Designing an antibody against biotin attachment protein

The site on biotin attachment protein posed a mixed chemical problem: its strands and loops placed carboxylates and lysines beside small hydrophobic side chains. Covering such a surface means compensating polar groups for the water they lose. All structures and binding effects described here were predicted by computer, and none was measured.

Target sequence: MSEIKIIMPKLGLTMTKGTITEWKKQEGKSVKKDEAIAVIESEKIVTDIVAPKDGILKKILHNVGDEVPIGETIAIIESEE

Starting antibody Fv: VH: QVQLQESGPGLVKPSETLSLTCTVSGFSVTSYSRHWVRQAPGKGLEWLGVIFSGGSTYYNTPFTSRLTISVDTSKNQFSLKLSSVTAADTAVYYCARVKGLGADHWGQGTLVTVSS VL: EIVLTQSPDFQSVTPKEKVTITCRASQSVKKYLHWYQQKPDQSPKLLIKHATELQSGIPSRFSGSGSGTDFTLTINSLEAEDAATYYCQQVLLKPRTFGQGTKLEIK

Co-folded model of the target and the binder:
Amino acid sequence: MSEIKIIMPKLGLTMTKGTITEWKKQEGKSVKKDEAIAVIESEKIVTDIVAPKDGILKKILHNVGDEVPIGETIAIIESEE
Amino acid sequence: QVQLQESGPGLVKPSETLSLTCTVSGFSVTSYSRHWVRQAPGKGLEWLGVIFSGGSTYYNTPFTSRLTISVDTSKNQFSLKLSSVTAADTAVYYCARVKGLGADHWGQGTLVTVSS
Amino acid sequence: EIVLTQSPDFQSVTPKEKVTITCRASQSVKKYLHWYQQKPDQSPKLLIKHATELQSGIPSRFSGSGSGTDFTLTINSLEAEDAATYYCQQVLLKPRTFGQGTKLEIK
């Protein structure tokens, strides 16, 4: 079992932070690779955050509405590999 | 229970500043994004701008030089100031909470008339 | 800026009929499109998020479909209380934009 840190991604050259607009999965629920787990909004554009591997959404570290700097961890997924 | 209510003068003179306050309850004014939308009489909805939890703002293009959205956390309020108004700014002004990109709660709206 | 064009602008409808309202975006908005209902002298009410997600408390006769540039709001069996103006809104890109509205009236 390994932990995967899900970070706030850089979506554009001038982006410094993003806002969590929605969590699509609750803590403790299973996720599939490429499944949307959150929606984020940068200064100008919106995107989904997807699970990089199958696993369990172990921890959510930021609430809906939080502005989060690029690179900061927003969730942890527990994966078998 | 989530509630939003707009308040401010209903009449503003041309060239002056339109100033409105949205008082919120049932959520923190620093949570979610908070938006302003207006509707001229008999017309459609026009998005004005947003303030995010961290204080960042984004304004619709025609308003970038005239619009300010701000927060007063001590009163759980956010506000709109629109400078240099004309009759074209006569509208019902709504404040709204946006969750999951959708405006799920709106104030009742307040009519502001710009007239001499 | 993304322009949303609704069709029709106005429709006179009979209760129990199936009603469809379309919204076309000037460029793809993926699934980031919402629908609002506004009754006379009332604030808008969110019906559908992300093209298809029916909001809590909204009757199941409402549904949304589409992605990309073409979207549809359907009222499967119209009720008299559904007489209102309906707006689509894209939320992919700022500035956020609304369609011009579709007014439904009861015959």

H: and L: mark heavy- and light-chain residues, numbered sequentially along each chain; unprefixed residues belong to the target. Each mutant was built on and compared with the baseline, the best design so far.

1. The first mutant combined H:Arg34 to Lys, H:Phe52 to Tyr and H:Ser53 to Ile. H:Arg34 had no stable target contact, H:Phe52 lay against Thr19, Glu41 and Glu67, and H:Ser53 hydrogen-bonded to the Gly65 backbone. The combination was predicted to be neutral and was set aside. H:Lys34 stayed unengaged, H:Tyr52 hydrogen-bonded to Glu41, and H:Ile53 rested on Gly65, so gains and losses may have cancelled.

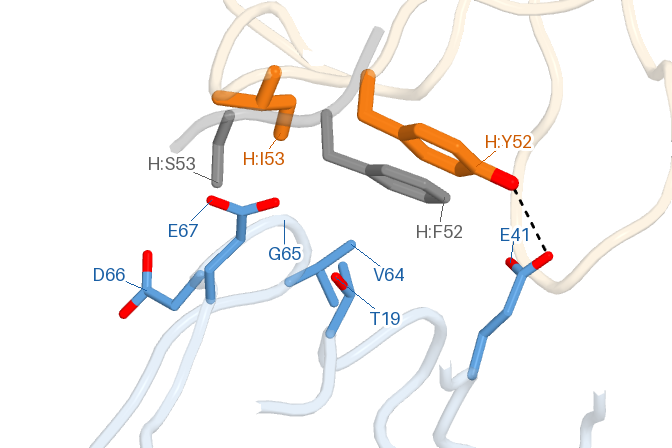
H:Phe52 to Tyr and H:Ser53 to Ile are shown with Thr19, Glu41, Gly65 and Glu67, with old side chains gray, new ones orange and target residues blue. Throughout, dashed lines are the polar contacts of just the one model drawn; only those that persist from model to model count as bonds in the text.

2. Next came H:Tyr58 to Met, L:Lys49 to Leu and L:Leu92 to Gln. H:Tyr58 had grazed Glu43 and Lys44, L:Lys49 had brushed Glu22, and L:Leu92 had shared a backbone hydrogen bond with Val46. Predicted binding was weaker. No reliable complex emerged, leaving the cause unresolved.

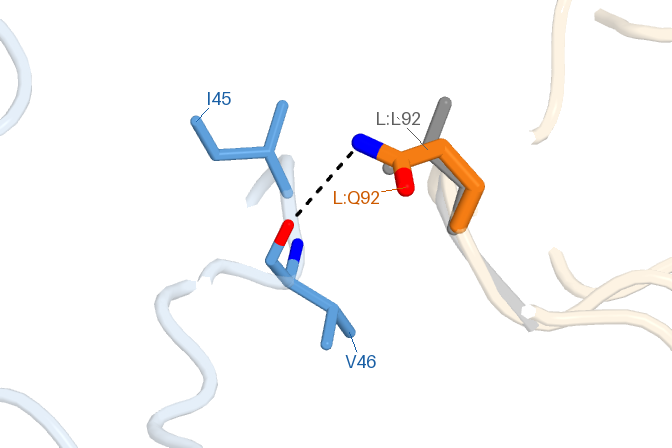
L:Leu92 to Gln is shown with Ile45 and Val46.

3. L:Lys94 to Val replaced a CDR-L3 residue that formed a salt bridge with Glu41 and hydrogen bonds to the backbone of Ser42, Glu43 and Lys44. This mutant ranked worse. Its placement was uncertain, but a short, uncharged valine presumably could not replace the lysine's polar contacts.

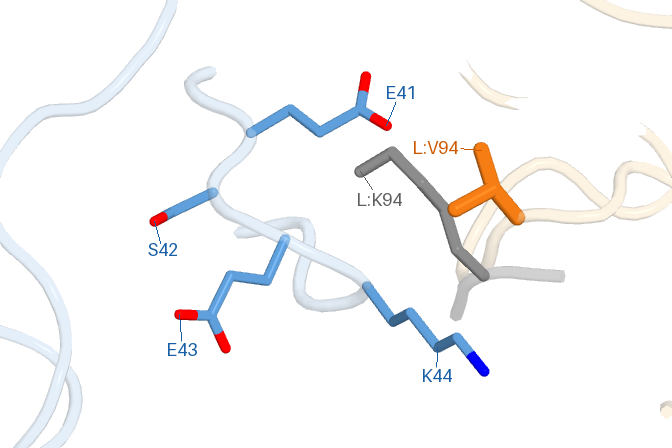
L:Lys94 to Val appears with Glu41 through Lys44.

4. L:Tyr32 to Asn was paired with L:Leu92 to Trp. The tyrosine had covered Val46 and hydrogen-bonded to Asp48, while the leucine's backbone bonded to Val46. The pair was predicted to be deleterious. The binding geometry was unclear; losing the tyrosine's reach or adding the tryptophan's bulk could have been responsible.

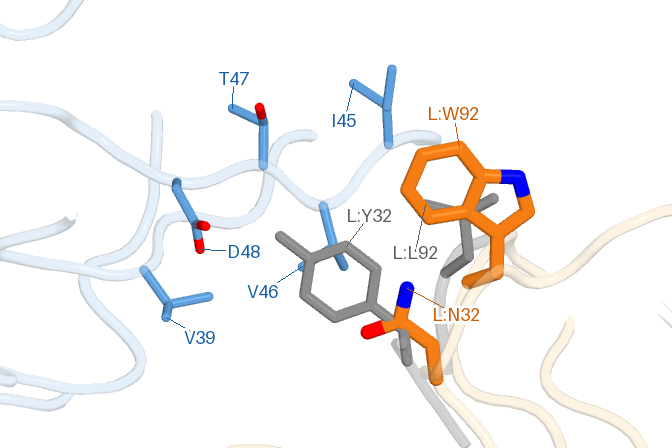
L:Tyr32 to Asn and L:Leu92 to Trp appear with Ile45, Val46 and Asp48.

5. H:Gly55 to Tyr added a ring where glycine had only skimmed Glu67. Predicted binding was essentially unchanged, and the starting design remained the baseline. H:Tyr55 bonded to Glu67 through its backbone and H:Tyr58 settled against Glu43, suggesting that the new ring itself contributed little.

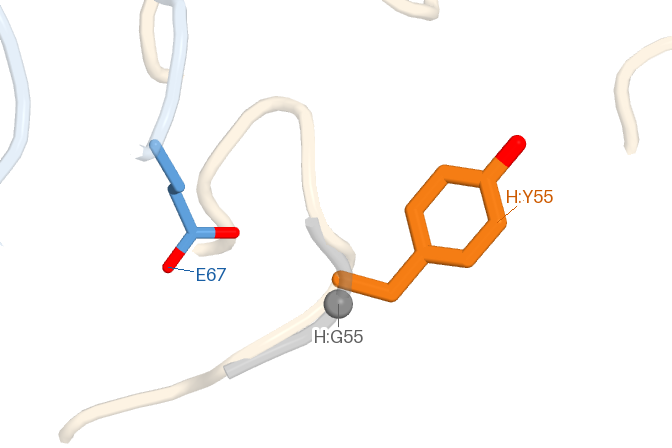
H:Gly55 to Tyr is drawn with Glu67.

6. This mutant joined H:Phe52 to Tyr, L:Leu92 to Phe and L:Leu93 to Met. H:Phe52 had contacted Thr19, Glu41 and Glu67, and the leucines had met the Val46 backbone and Ile45, respectively. The modelled interface improved, and all three substitutions entered the baseline. H:Tyr52 hydrogen-bonded to Glu41, and L:Phe92 kept the backbone bond while joining L:Met93 against Ile45, although L:Lys94 lost its bond to Ser42. Fuller burial of Ile45 may have helped, but no substitution was tested alone.

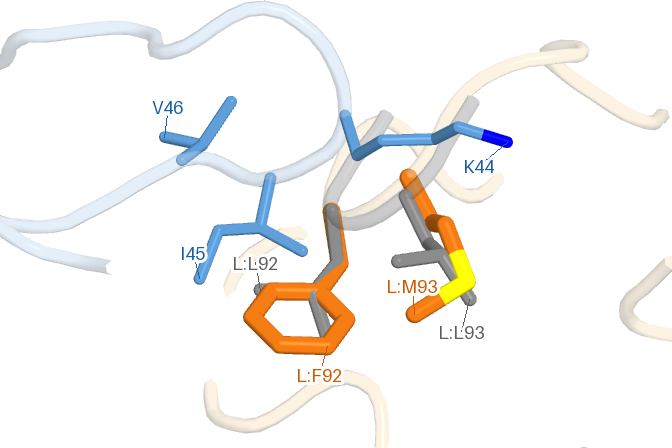
L:Leu92 to Phe and L:Leu93 to Met appear with Lys44, Ile45 and Val46.

7. H:Tyr52 to Val replaced the side chain that had hydrogen-bonded to Glu41. The result was inferior by the score. Valine made only glancing contact with Glu67, probably lacking both the length and the hydrogen-bond donor to engage this polar patch.

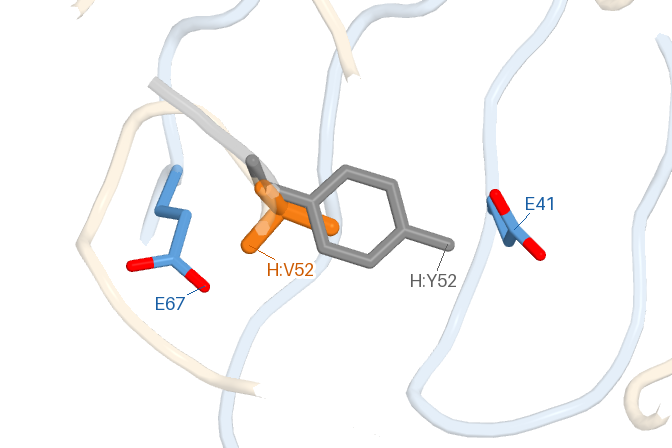
H:Tyr52 to Val is shown with Glu41 and Glu67.

8. L:Lys94 to Pro changed the residue linking the antibody to the Glu41 carboxylate and the backbones of Glu43 and Lys44. Predicted binding was far weaker. No dependable arrangement was found, but proline lacks both a charge and a backbone NH, so it plausibly disrupted both kinds of interaction.

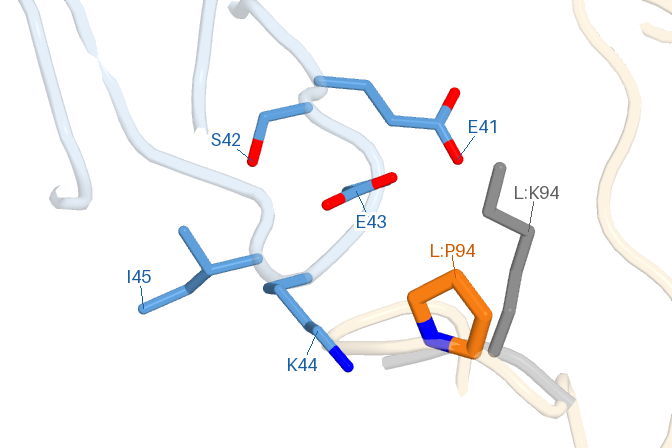
L:Lys94 to Pro is drawn with Glu41 through Ile45.

9. L:Lys94 to Tyr put an aromatic ring at the same junction with Glu41, Glu43 and Lys44. It ranked far worse. Tyrosine touched and hydrogen-bonded to Glu41, but the salt bridge and backbone bonds disappeared, as did the contact between L:Met93 and Ile45. A neutral donor apparently could not stand in for lysine.

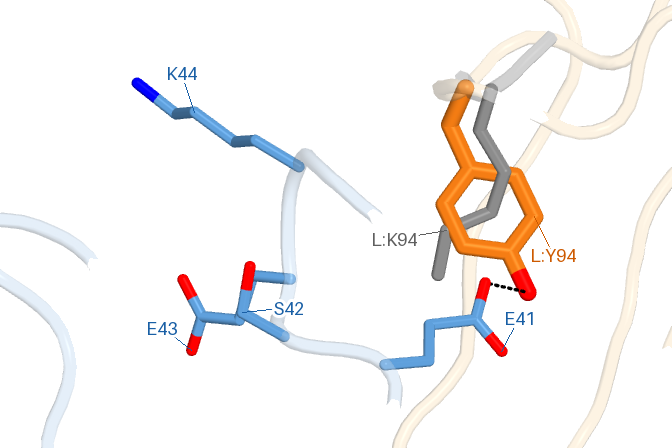
L:Lys94 to Tyr appears with Glu41 through Lys44.

10. H:Tyr52 to Lys and H:Ser53 to Ile altered the residues hydrogen-bonded to Glu41 and the Gly65 backbone, respectively. Predicted binding was stronger, and both were carried forward. H:Lys52 hydrogen-bonded to Thr19, H:Ile53 lay against Gly65, and H:Tyr58 gained contact with Lys44, while H:Gly100 lost its backbone bond to Thr21. Positive charge may have suited the acidic surroundings even without a salt bridge, though the two effects were not separated.

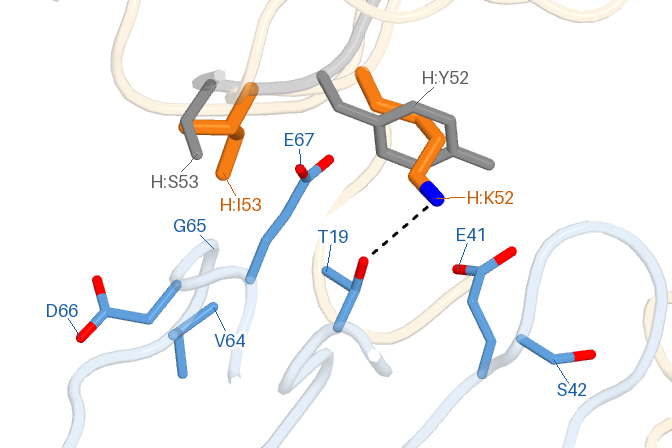
H:Tyr52 to Lys and H:Ser53 to Ile appear with Thr19, Glu41 and Gly65.

11. H:Tyr58 to Phe removed the hydroxyl from a ring resting on Glu43 and Lys44. The substitution was predicted to be neutral and was not kept. Phenylalanine still leaned on Lys44, suggesting that the hydroxyl mattered little.

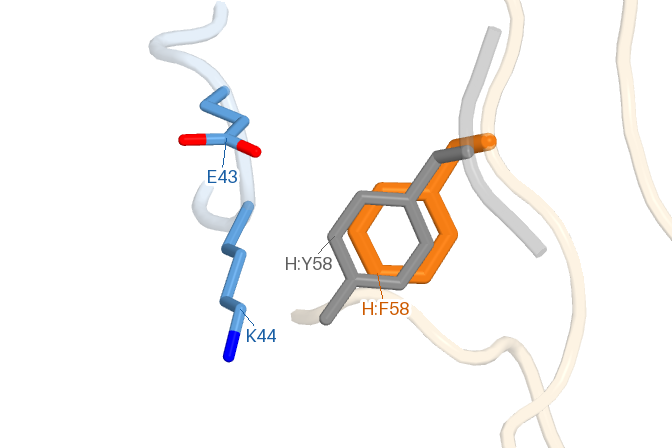
H:Tyr58 to Phe is shown with Glu43 and Lys44.

12. H:Ile53 to Ser came with H:Ser56 to Arg and L:His50 to Tyr. The isoleucine had rested on Gly65, the serine had brushed Glu67, and the histidine had grazed Glu22 and Lys24. The mutant ranked about the same, so the baseline stood. H:Ser53 regained its bond to the Gly65 backbone, H:Arg56 formed a salt bridge with Glu67, and L:Tyr50 hydrogen-bonded to Glu22. The cost of shedding water perhaps offset these additions.

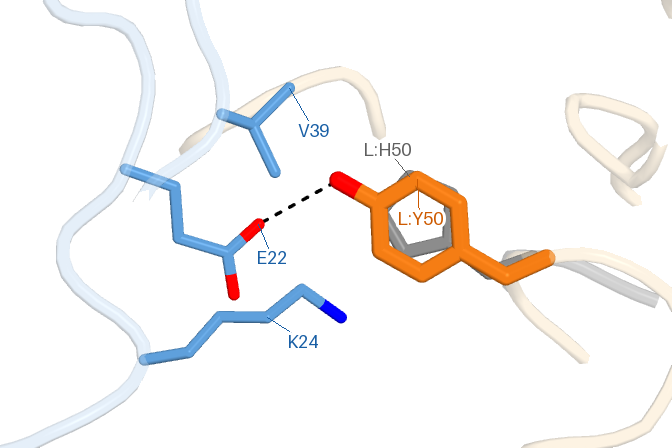
L:His50 to Tyr is drawn with Glu22, Lys24 and Val39.

13. In CDR-H3, H:Gly100 to Phe accompanied H:Leu101 to Tyr. The glycine had lightly touched Thr21 and Glu22, and the leucine had sat against Val46. The modelled interface deteriorated sharply. Two rings may have crowded the site, though there was no trustworthy structure to confirm it.

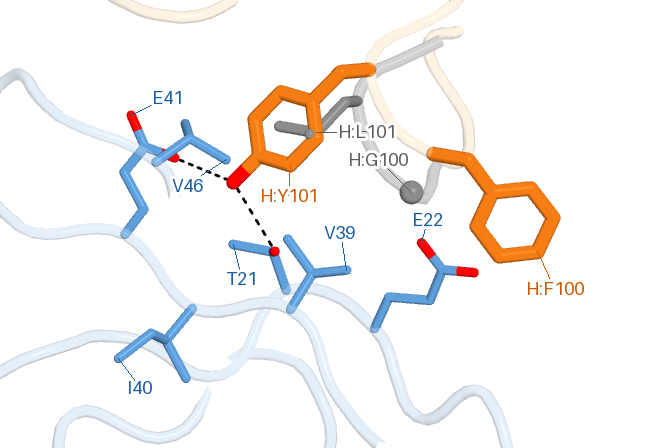
H:Gly100 to Phe and H:Leu101 to Tyr appear with Thr21, Glu22 and Val46.

14. H:Gly100 to Lys changed only the glycine bordering Thr21 and Glu22. This was predicted to be deleterious. Lysine lay against Glu22, but salt bridges from L:Lys31 to Asp48 and L:Glu53 to Lys24 vanished, along with the contact between L:Tyr32 and Thr47. A large side chain here may have displaced the light chain from the target.

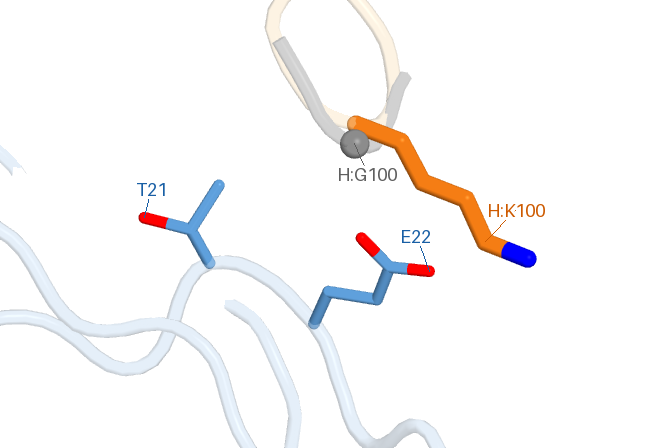
H:Gly100 to Lys is shown with Thr21 and Glu22.

15. H:Gly54 to Lys changed a CDR-H2 residue that had no persistent target contact in the baseline. The mutant ranked better and became the new baseline. Lysine lay along Gly65 and formed a salt bridge with Asp66, probably helping by engaging another carboxylate.

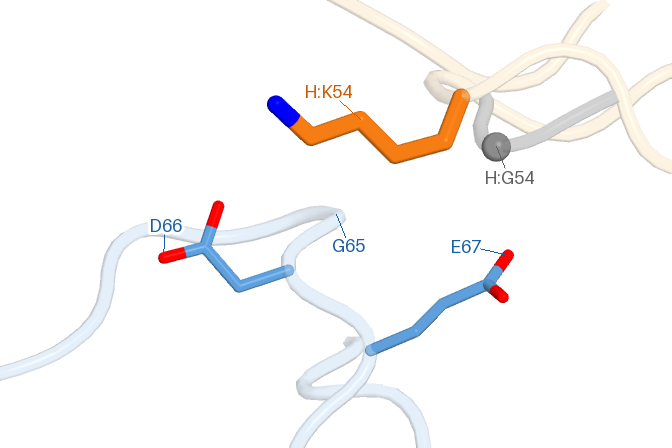
H:Gly54 to Lys appears with Gly65, Asp66 and Glu67.

The best design carried H:Lys52, H:Ile53, H:Lys54, L:Phe92 and L:Met93. It ranked far better than the start, although confidence in its modelled interface was moderate.

Final sequence: VH: QVQLQESGPGLVKPSETLSLTCTVSGFSVTSYSRHWVRQAPGKGLEWLGVIKIKGSTYYNTPFTSRLTISVDTSKNQFSLKLSSVTAADTAVYYCARVKGLGADHWGQGTLVTVSS VL: EIVLTQSPDFQSVTPKEKVTITCRASQSVKKYLHWYQQKPDQSPKLLIKHATELQSGIPSRFSGSGSGTDFTLTINSLEAEDAATYYCQQVFMKPRTFGQGTKLEIK

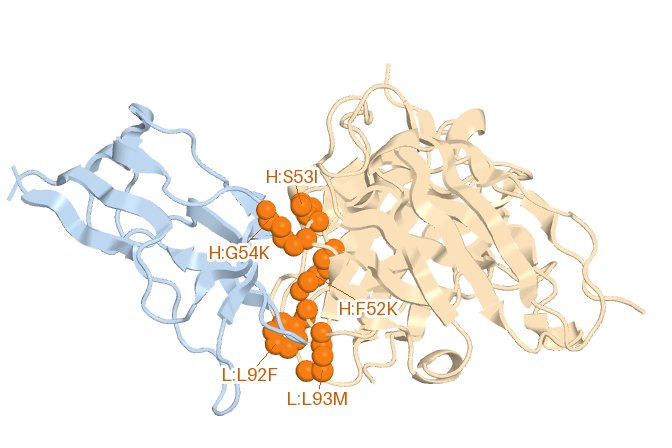
The final complex is shown with the target pale blue, the antibody pale orange and side chains that differ from the start as orange spheres.

The predictions favored well-placed positive charge around a hydrophobic patch. The clearest requirement was L:Lys94, which shared Glu41 with L:Arg96 and bonded to the adjoining loop's backbone. In CDR-H2, they favored H:Lys54 facing Asp66, and the pairing of H:Lys52 at Thr19 with H:Ile53 over Val64 and Gly65; either tyrosine or phenylalanine served at H:58. Around Ile45 and Val46, the preferred design used the aromatic or hydrophobic L:Tyr32, L:Phe92, L:Met93 and H:Leu101, although these positions were changed only in combinations. The predictions disfavored replacing L:Lys94, shortening H:52 to valine and putting a large side chain in place of H:Gly100. Added charge or extra hydrogen bonds alone did not ensure stronger predicted binding.